# Shaping a nanobody interface with a Chryseobacterium peptidase A2 domain protein

A helical tryptophan, with an isoleucine and a methionine close by, was the most distinctive residue of the site studied here. The target was a peptidase A2 domain-containing protein from Chryseobacterium, possibly represented by just one domain, and the binder was a nanobody.

Target sequence: MKHVVTFLVLLFYIAVSAQKAPTILPFSLENNSIYVHCKVNETDSIKFLFDTGADGSVININSKKKVPLQIGGKSQNRGSNGTNTVDYSNHNTIQFGDIQKKEIQFTLIPYESAHFDGVFGTDLMKGKTIEINYHKKEIRFMKKATSLLIWQDMRK

Starting nanobody: QVQLVESGGGSVQAGGSLRLSCAASGKTSSIIVMGWFRQAPGKEREGVAALDTGDGDTYYADSVKGRFTVSLDNAKNTVYLQMNSLKPEDTALYYCAAYVKIPIGPGSYTIERYWGQGTQVTVSA

In silico complex, binder last:
Amino acid sequence: MKHVVTFLVLLFYIAVSAQKAPTILPFSLENNSIYVHCKVNETDSIKFLFDTGADGSVININSKKKVPLQIGGKSQNRGSNGTNTVDYSNHNTIQFGDIQKKEIQFTLIPYESAHFDGVFGTDLMKGKTIEINYHKKEIRFMKKATSLLIWQDMRK
Amino acid sequence: QVQLVESGGGSVQAGGSLRLSCAASGKTSSIIVMGWFRQAPGKEREGVAALDTGDGDTYYADSVKGRFTVSLDNAKNTVYLQMNSLKPEDTALYYCAAYVKIPIGPGSYTIERYWGQGTQVTVSA
Repeated sequence: MKHVVTFLVLLFYIAVSAQKAPTILPFSLENNSIYVHCKVNETDSIKFLFDTGADGSVININSKKKVPLQIGGKSQNRGSNGTNTVDYSNHNTIQFGDIQKKEIQFTLIPYESAHFDGVFGTDLMKGKTIEINYHKKEIRFMKKATSLLIWQDMRK
Repeated sequence: QVQLVESGGGSVQAGGSLRLSCAASGKTSSIIVMGWFRQAPGKEREGVAALDTGDGDTYYADSVKGRFTVSLDNAKNTVYLQMNSLKPEDTALYYCAAYVKIPIGPGSYTIERYWGQGTQVTVSA
């Protein structure tokens, strides 16, 4: 057990030293919710609710900020009482820190009285390990350790 | 299940180039890494290059860095190995591999590896 933990710590240190520095994304904590700022399709920075419980990302169509989106079709949005059909937009680019994700689908939802422009879901976290530091109010996006462990196994 | 079919092997003189292809089919959405191994006569199979299908990050053996490039075409579910400045010591049977993440319970998974049949690369002096 101790050797396995030490090995993983050493692999993480070595891997970080051999690759791009992690992306650090500052956040604000408001009523126990995390908010971050991202750019969508070359817009000015807009405010996202950071939600590890959301599978997909959302643009709030009631936001005062204009986001140039195309309406792509209809999808089913699962809720506590069933499924609703909602609009979505495809082929979007989102930027946060030095990370750019292309070909992102946003579900378009009219949030009532919300002070955020979108929801940052787990679809945007794919391929990264996430560390949330509440003391520093920073999110670190790091290379996922699984692919490094696989590579090291390929080299044995 | 995932099936892998390699192509693009052949014979080339030292200094030449080849591009290997590996087309994946089946349950390809669960693939998290694709990569290449090689096995030279009398030697153990070794990892050559790998690609994280999620973020596109790549890994290379020191012996091929700067000469080999791994890339992915998501639309075709195909990984490539561009091999430049080939040397006689690159002569080997090259295998494509895919690593699939399989959930086995809450917060638990296993990783399975699938192999292609291999494609021969021969580099003459």

All structures were computed, and every statement about binding is a prediction drawn from a modelled interface, not a measurement. Numbering runs sequentially along each chain and follows no antibody scheme.

At the start, the nanobody's CDR loops and framework gathered mainly around the target's helical stretch from S147 to R155, which includes the tryptophan, W151. Each mutant was made from the best design so far, called the baseline, and compared with it.

## 1. D52K and Y109F

Binder D52 in CDR2 had hydrogen-bonded to target S147, and Y109 in CDR3 to target T146. With both replaced, predicted binding was far weaker. The mutant could not be placed reliably, so the charge reversal and the lost hydroxyl both remained possible causes.

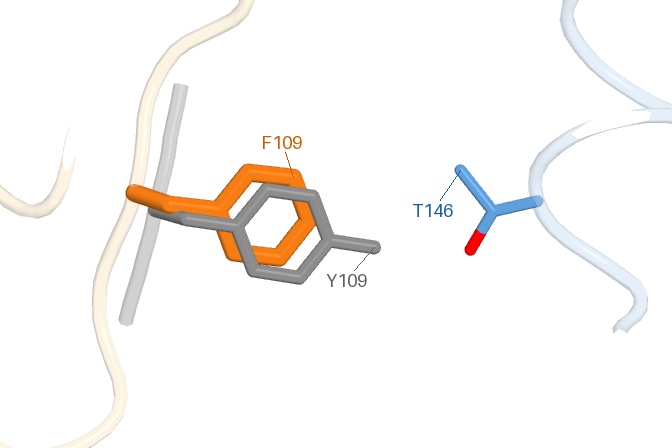
Y109F laid onto the earlier pose, with the old side chain in gray, the new one in orange and target T146 in blue. The close-ups each come from a single predicted structure, whose polar contacts are dashed; the text follows the consensus of the predictions, so the two can differ.

## 2. V33A and Y59W

V33 in CDR1 had rested against target S147 and I150. Y59 in CDR2 had packed against target S147, L148 and W151, hydrogen-bonding to S147 and the L148 backbone. The mutant came out behind in the prediction. Its pose was too uncertain to explain why, and the starting design remained the baseline.

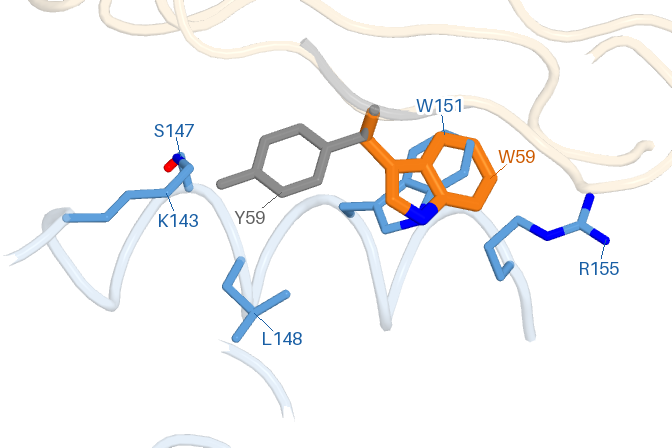
Y59W laid onto the earlier pose, beside target K143, S147, L148, W151 and R155.

## 3. D55T and T110I

Binder D55 in CDR2 had only grazed target K143, while T110 in CDR3 had no consistent partner. The modelled interaction got stronger, and both substitutions entered the baseline.

In a shifted pose, binder I110 packed against the target's strand residues I130 and I132. Elsewhere in CDR3, I104 reached target T52, G107 and S108 hydrogen-bonded to the target backbone at G127 and M125 respectively, and I111 left target I150. A hydrophobic side chain at 110 probably helped seat the loop along the strand, although this pair did not separate the substitutions.

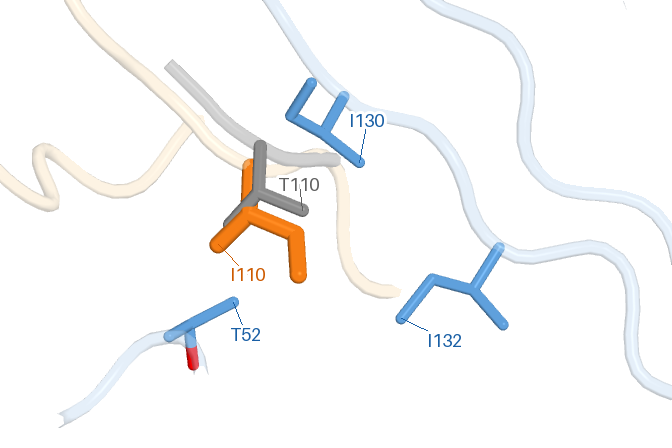
T110I with target T52, I130 and I132, the old binder laid onto the new pose.

## 4. G105S

G105 in CDR3 had made no lasting contact with the target. Serine left predicted binding about the same and was not kept. It merely brushed target T122, apparently too lightly to matter.

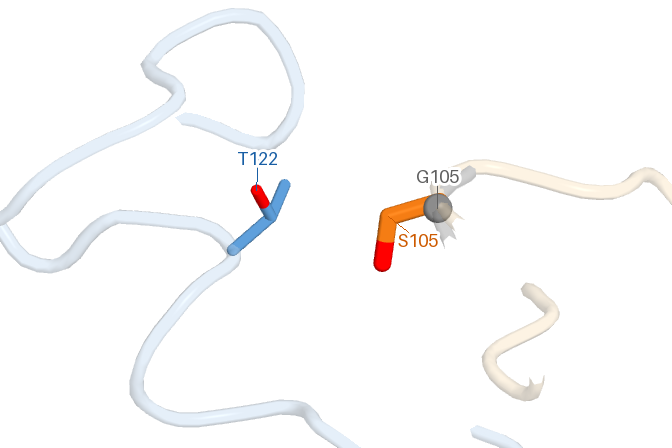
G105S beside target T122.

## 5. I111Y

In the baseline, CDR3 residue I111 lay against target T129, E131 and A145 and shared a backbone hydrogen bond with target I130. Tyrosine was predicted to impair binding severely.

It kept those contacts, reached target M142 and added a backbone bond to target I132. However, hydrogen bonds from binder G107 to target G127 and from binder Y59 to target L148 disappeared. The bulky ring may have been accommodated at the expense of the surrounding interface.

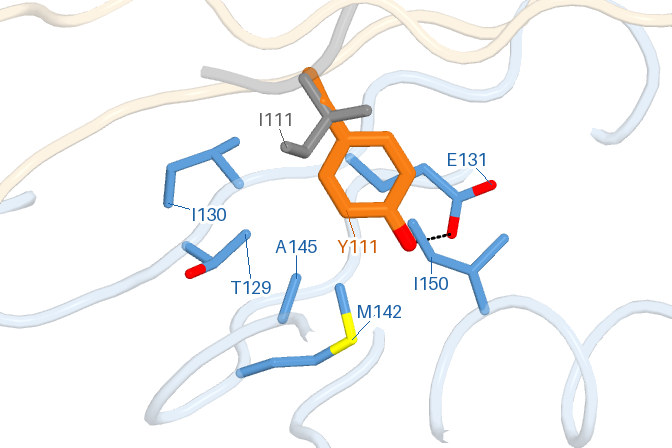
I111Y among target T129, I130, E131, M142, A145 and I150.

## 6. P106W and Y109W

Within CDR3, P106 had scarcely met target G127, whereas Y109 had packed against target T129 and paired its backbone with target K128 and I130. The tryptophans were together predicted to boost binding, and both were carried forward.

Binder W109 preserved the tyrosine's contacts. W106 spread over target T122, D123 and K126 and hydrogen-bonded to the backbone of target D55, while binder S108 traded its hydrogen bonds for packing against target M125. An indole offers both a broad surface and a hydrogen-bond donor, which plausibly suited this patch, but neither substitution was tested alone.

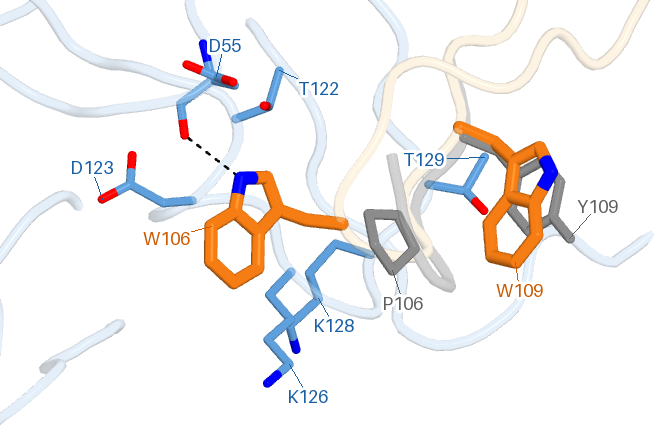
P106W and Y109W with target D55, T122, D123, K126, K128 and T129.

## 7. D52N and I111F

Binder D52 had hydrogen-bonded to target S147, and binder I111 had sat against target T129, E131 and A145. This mutant fell far behind in the prediction.

N52 retained the aspartate's contacts. F111 additionally reached target M142 and I150, while neighbouring I110 exchanged target I132 for T52. The resemblance to I111Y suggested that an aromatic ring fitted poorly here, though losing the charge at 52 may also have mattered.

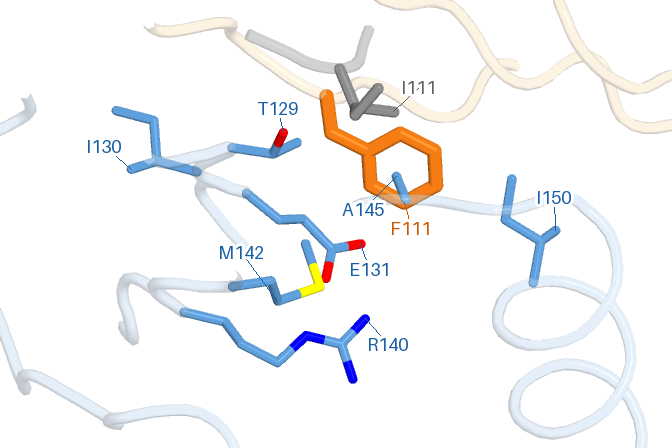
I111F among target T129, I130, E131, R140, M142, A145 and I150.

## 8. Y99L and W106Y

Y99 in CDR3 had covered target I150 and M154, and binder W106 had occupied the patch around target D123. The modelled interaction became much weaker.

The pose moved, with L99 also touching target W151 and framework E46 losing its salt bridge to target R155. Y106 kept similar packing and made a backbone bond to target G127, but lacked the bond to target D55. Either that loss or the disturbed helix contacts could have been responsible.

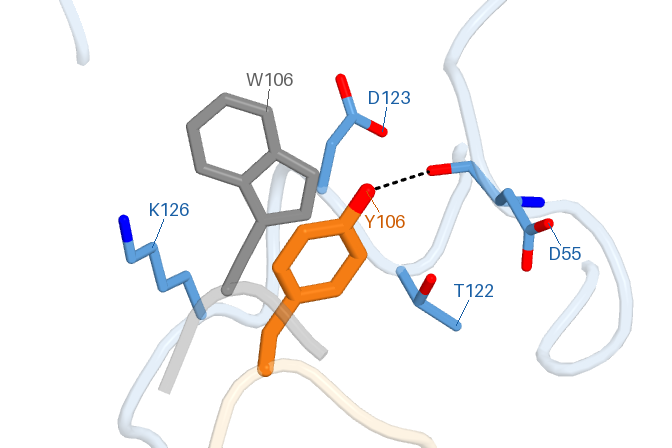
W106Y with target D55, T122, D123 and K126.

## 9. Y59T and Y99I

Both binder tyrosines had lain on the target helix, Y59 against S147, L148 and W151, and Y99 against I150 and M154. Replacing them was predicted to diminish binding greatly.

T59 made only glancing contacts, and I99 added target W151. As in the Y99L mutant, the pose shifted and the salt bridge to target R155 broke, hinting that the ring at 99 helped position the helix.

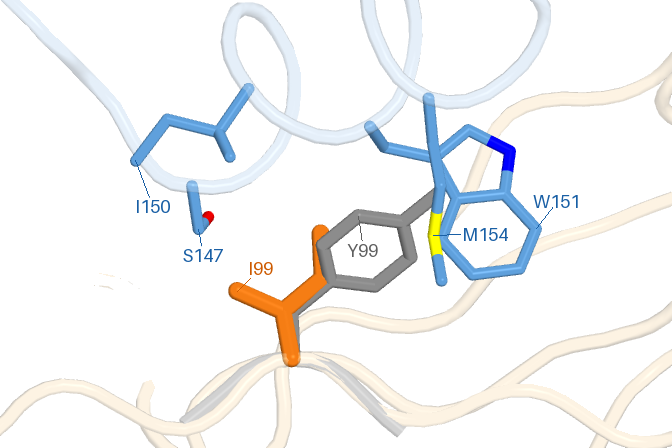
Y99I with target S147, I150, W151 and M154, the old binder laid onto the new pose.

## 10. Y59R and I110L

Binder Y59 had hydrogen-bonded to target S147 and L148, while binder I110 had contacted target I130 and I132. Predicted binding was weaker. L110 kept the same partners, whereas R59 packed against target L148 and W151 without either hydrogen bond. Losing S147 was a plausible cost, though leucine's different shape could not be excluded.

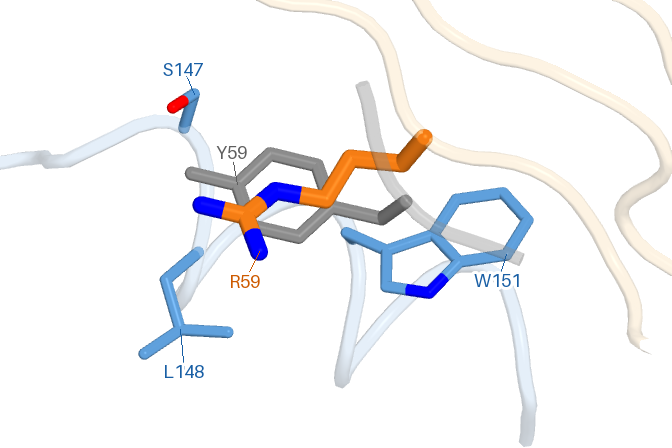
Y59R beside target S147, L148 and W151.

## 11. K101L and I104S

In CDR3, K101 had skimmed target T129, and I104 had packed against target T52 and T122. The prediction was essentially unchanged, so the baseline stood. Both new side chains touched the target only lightly, suggesting that these positions contributed little or that nearby rearrangements compensated.

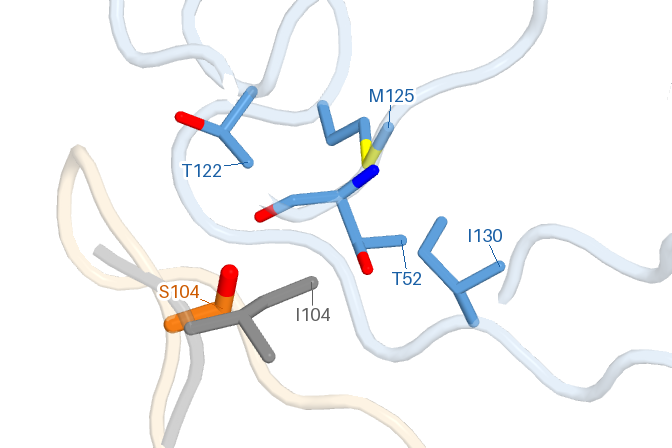
I104S with target T52, T122, M125 and I130.

## 12. I32N and V33E

Both CDR1 residues had leaned on target I150, with V33 also meeting target S147. The polar pair came out far behind in the prediction.

N32 had no stable contact, and E33 hydrogen-bonded to the target backbone at L149 and I150. Meanwhile, framework E46 and G47 lost their polar links to target M154 and R155. The new bonds apparently could not repay this disruption along the helix.

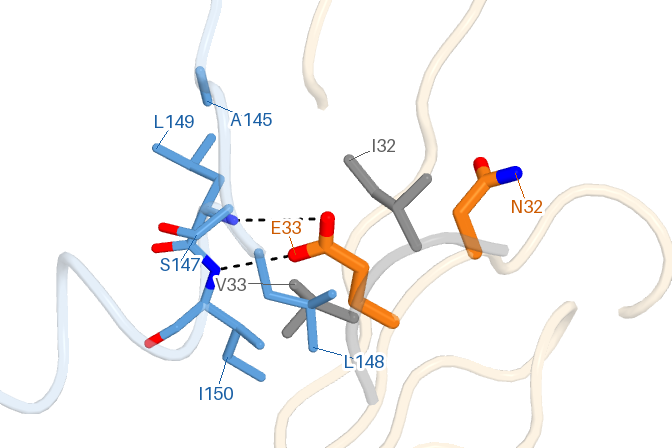
I32N and V33E with target A145, S147, L148, L149 and I150.

## 13. G107A

G107 in CDR3 had shared a backbone hydrogen bond with target G127. Adding a methyl group made the modelled interaction weaker. The bond survived, so the contacts did not explain the result; the loop may have needed a conformation that glycine adopts more easily.

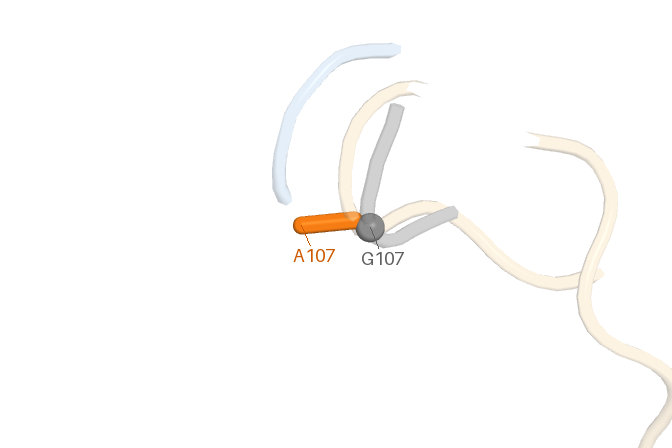
G107A, with no target residue near enough to be drawn.

## 14. Y59L and S108R

Binder Y59 had engaged target S147, L148 and W151, and S108 in CDR3 had rested on target M125. Predicted binding was much weaker, and no dependable pose emerged. Leucine's lack of a polar group and arginine's bulk and charge were all possible causes.

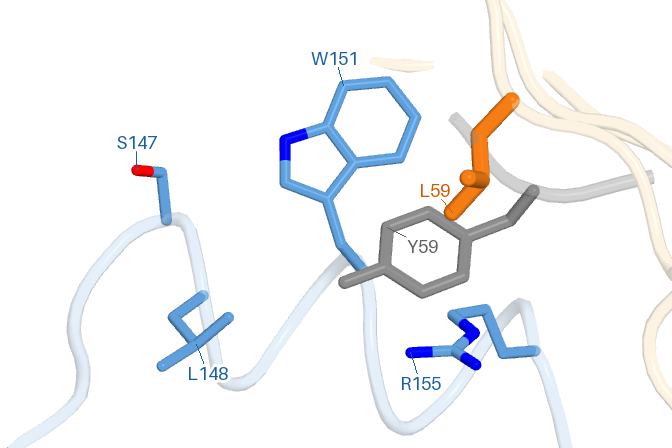
Y59L with target S147, L148, W151 and R155.

## 15. I110T

Binder I110 had packed against target I130 and I132. Restoring the original threonine was predicted to impair binding sharply. T110 only grazed target T129 and I130, and binder G107 lost its bond to target G127. This reversion isolated position 110 and supported its role as a hydrophobic anchor for the loop.

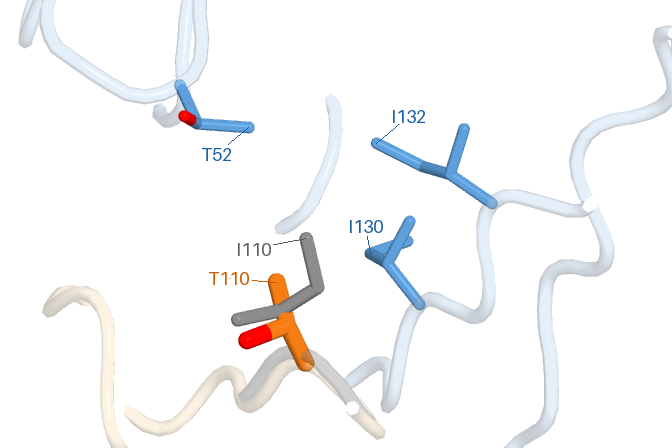
I110T beside target T52, I130 and I132.

## 16. D52F and I110V

Binder D52 had bonded to target S147, and binder I110 had nestled against target I130 and I132. The mutant came out behind in the prediction.

V110 retained both partners. F52 gave up the hydrogen bond and packed against target S147 and I150, while binder I32 and V33 lost their contacts there. The ring may have displaced CDR1, although the shorter valine could also have contributed.

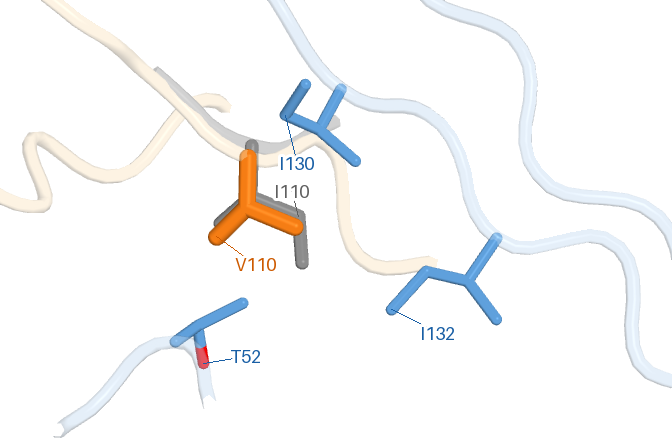
I110V beside target T52, I130 and I132.

## 17. Y59H

Binder Y59 had packed against target S147, L148 and W151, with hydrogen bonds to S147 and the L148 backbone. Histidine was predicted to improve binding and was kept.

H59 preserved the packing and the S147 bond but not the L148 bond. A compact ring able to hydrogen-bond seemed to suit the position, consistent with the other replacements tried, although the contacts alone did not explain its advantage over tyrosine.

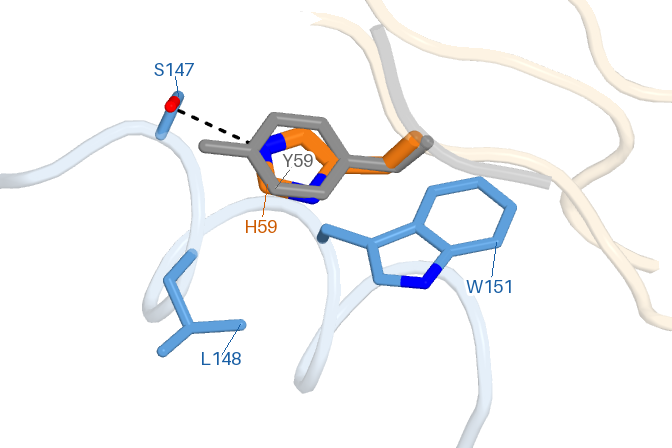
Y59H beside target S147, L148 and W151.

## The resulting design and what the target favoured

The best design carried D55T, Y59H, P106W, Y109W and T110I. Its predicted binding was far stronger than that of the starting nanobody, and its interface was modelled with confidence.

Final nanobody: QVQLVESGGGSVQAGGSLRLSCAASGKTSSIIVMGWFRQAPGKEREGVAALDTGTGDTHYADSVKGRFTVSLDNAKNTVYLQMNSLKPEDTALYYCAAYVKIPIGWGSWIIERYWGQGTQVTVSA

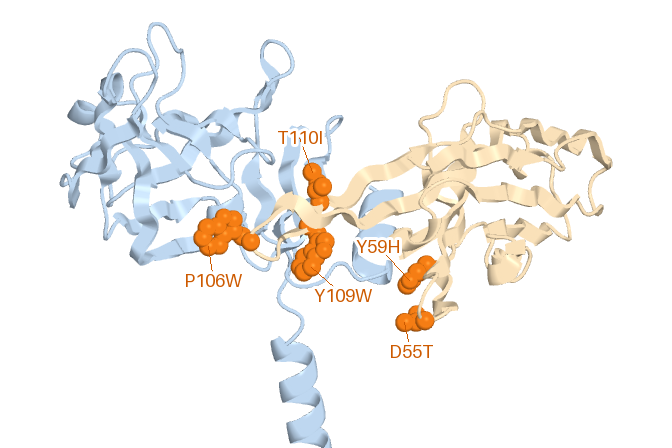
The final complex, with the target in pale blue, the binder in pale orange and the substituted side chains as orange spheres.

The predictions favoured a binder that held both the target's helix and its K128–I132 strand. Along the strand, binder positions 109 and 111 supplied backbone pairing, and isoleucine at 110 supplied the best-supported hydrophobic contact. Glycine was preferred at 107, and tryptophans at 106 and 109 were favoured as a pair. On the helix, the preferred arrangement combined histidine at binder 59, hydrophobic V33 and aromatic Y99, while framework E46 and G47 secured target M154 and R155.

Binder positions 101, 104 and 105 tolerated the substitutions tried. The predictions argued against an aromatic ring at 111, a small polar residue at 110 and alanine at 107. Less certainly, because the substitutions came in pairs, they disfavoured polar residues at 32 and 33, aliphatic residues at 99 and replacement of binder D52. Added contacts were not enough in themselves, since several mutants gained them while disturbing the rest of the interface and fell behind in the prediction.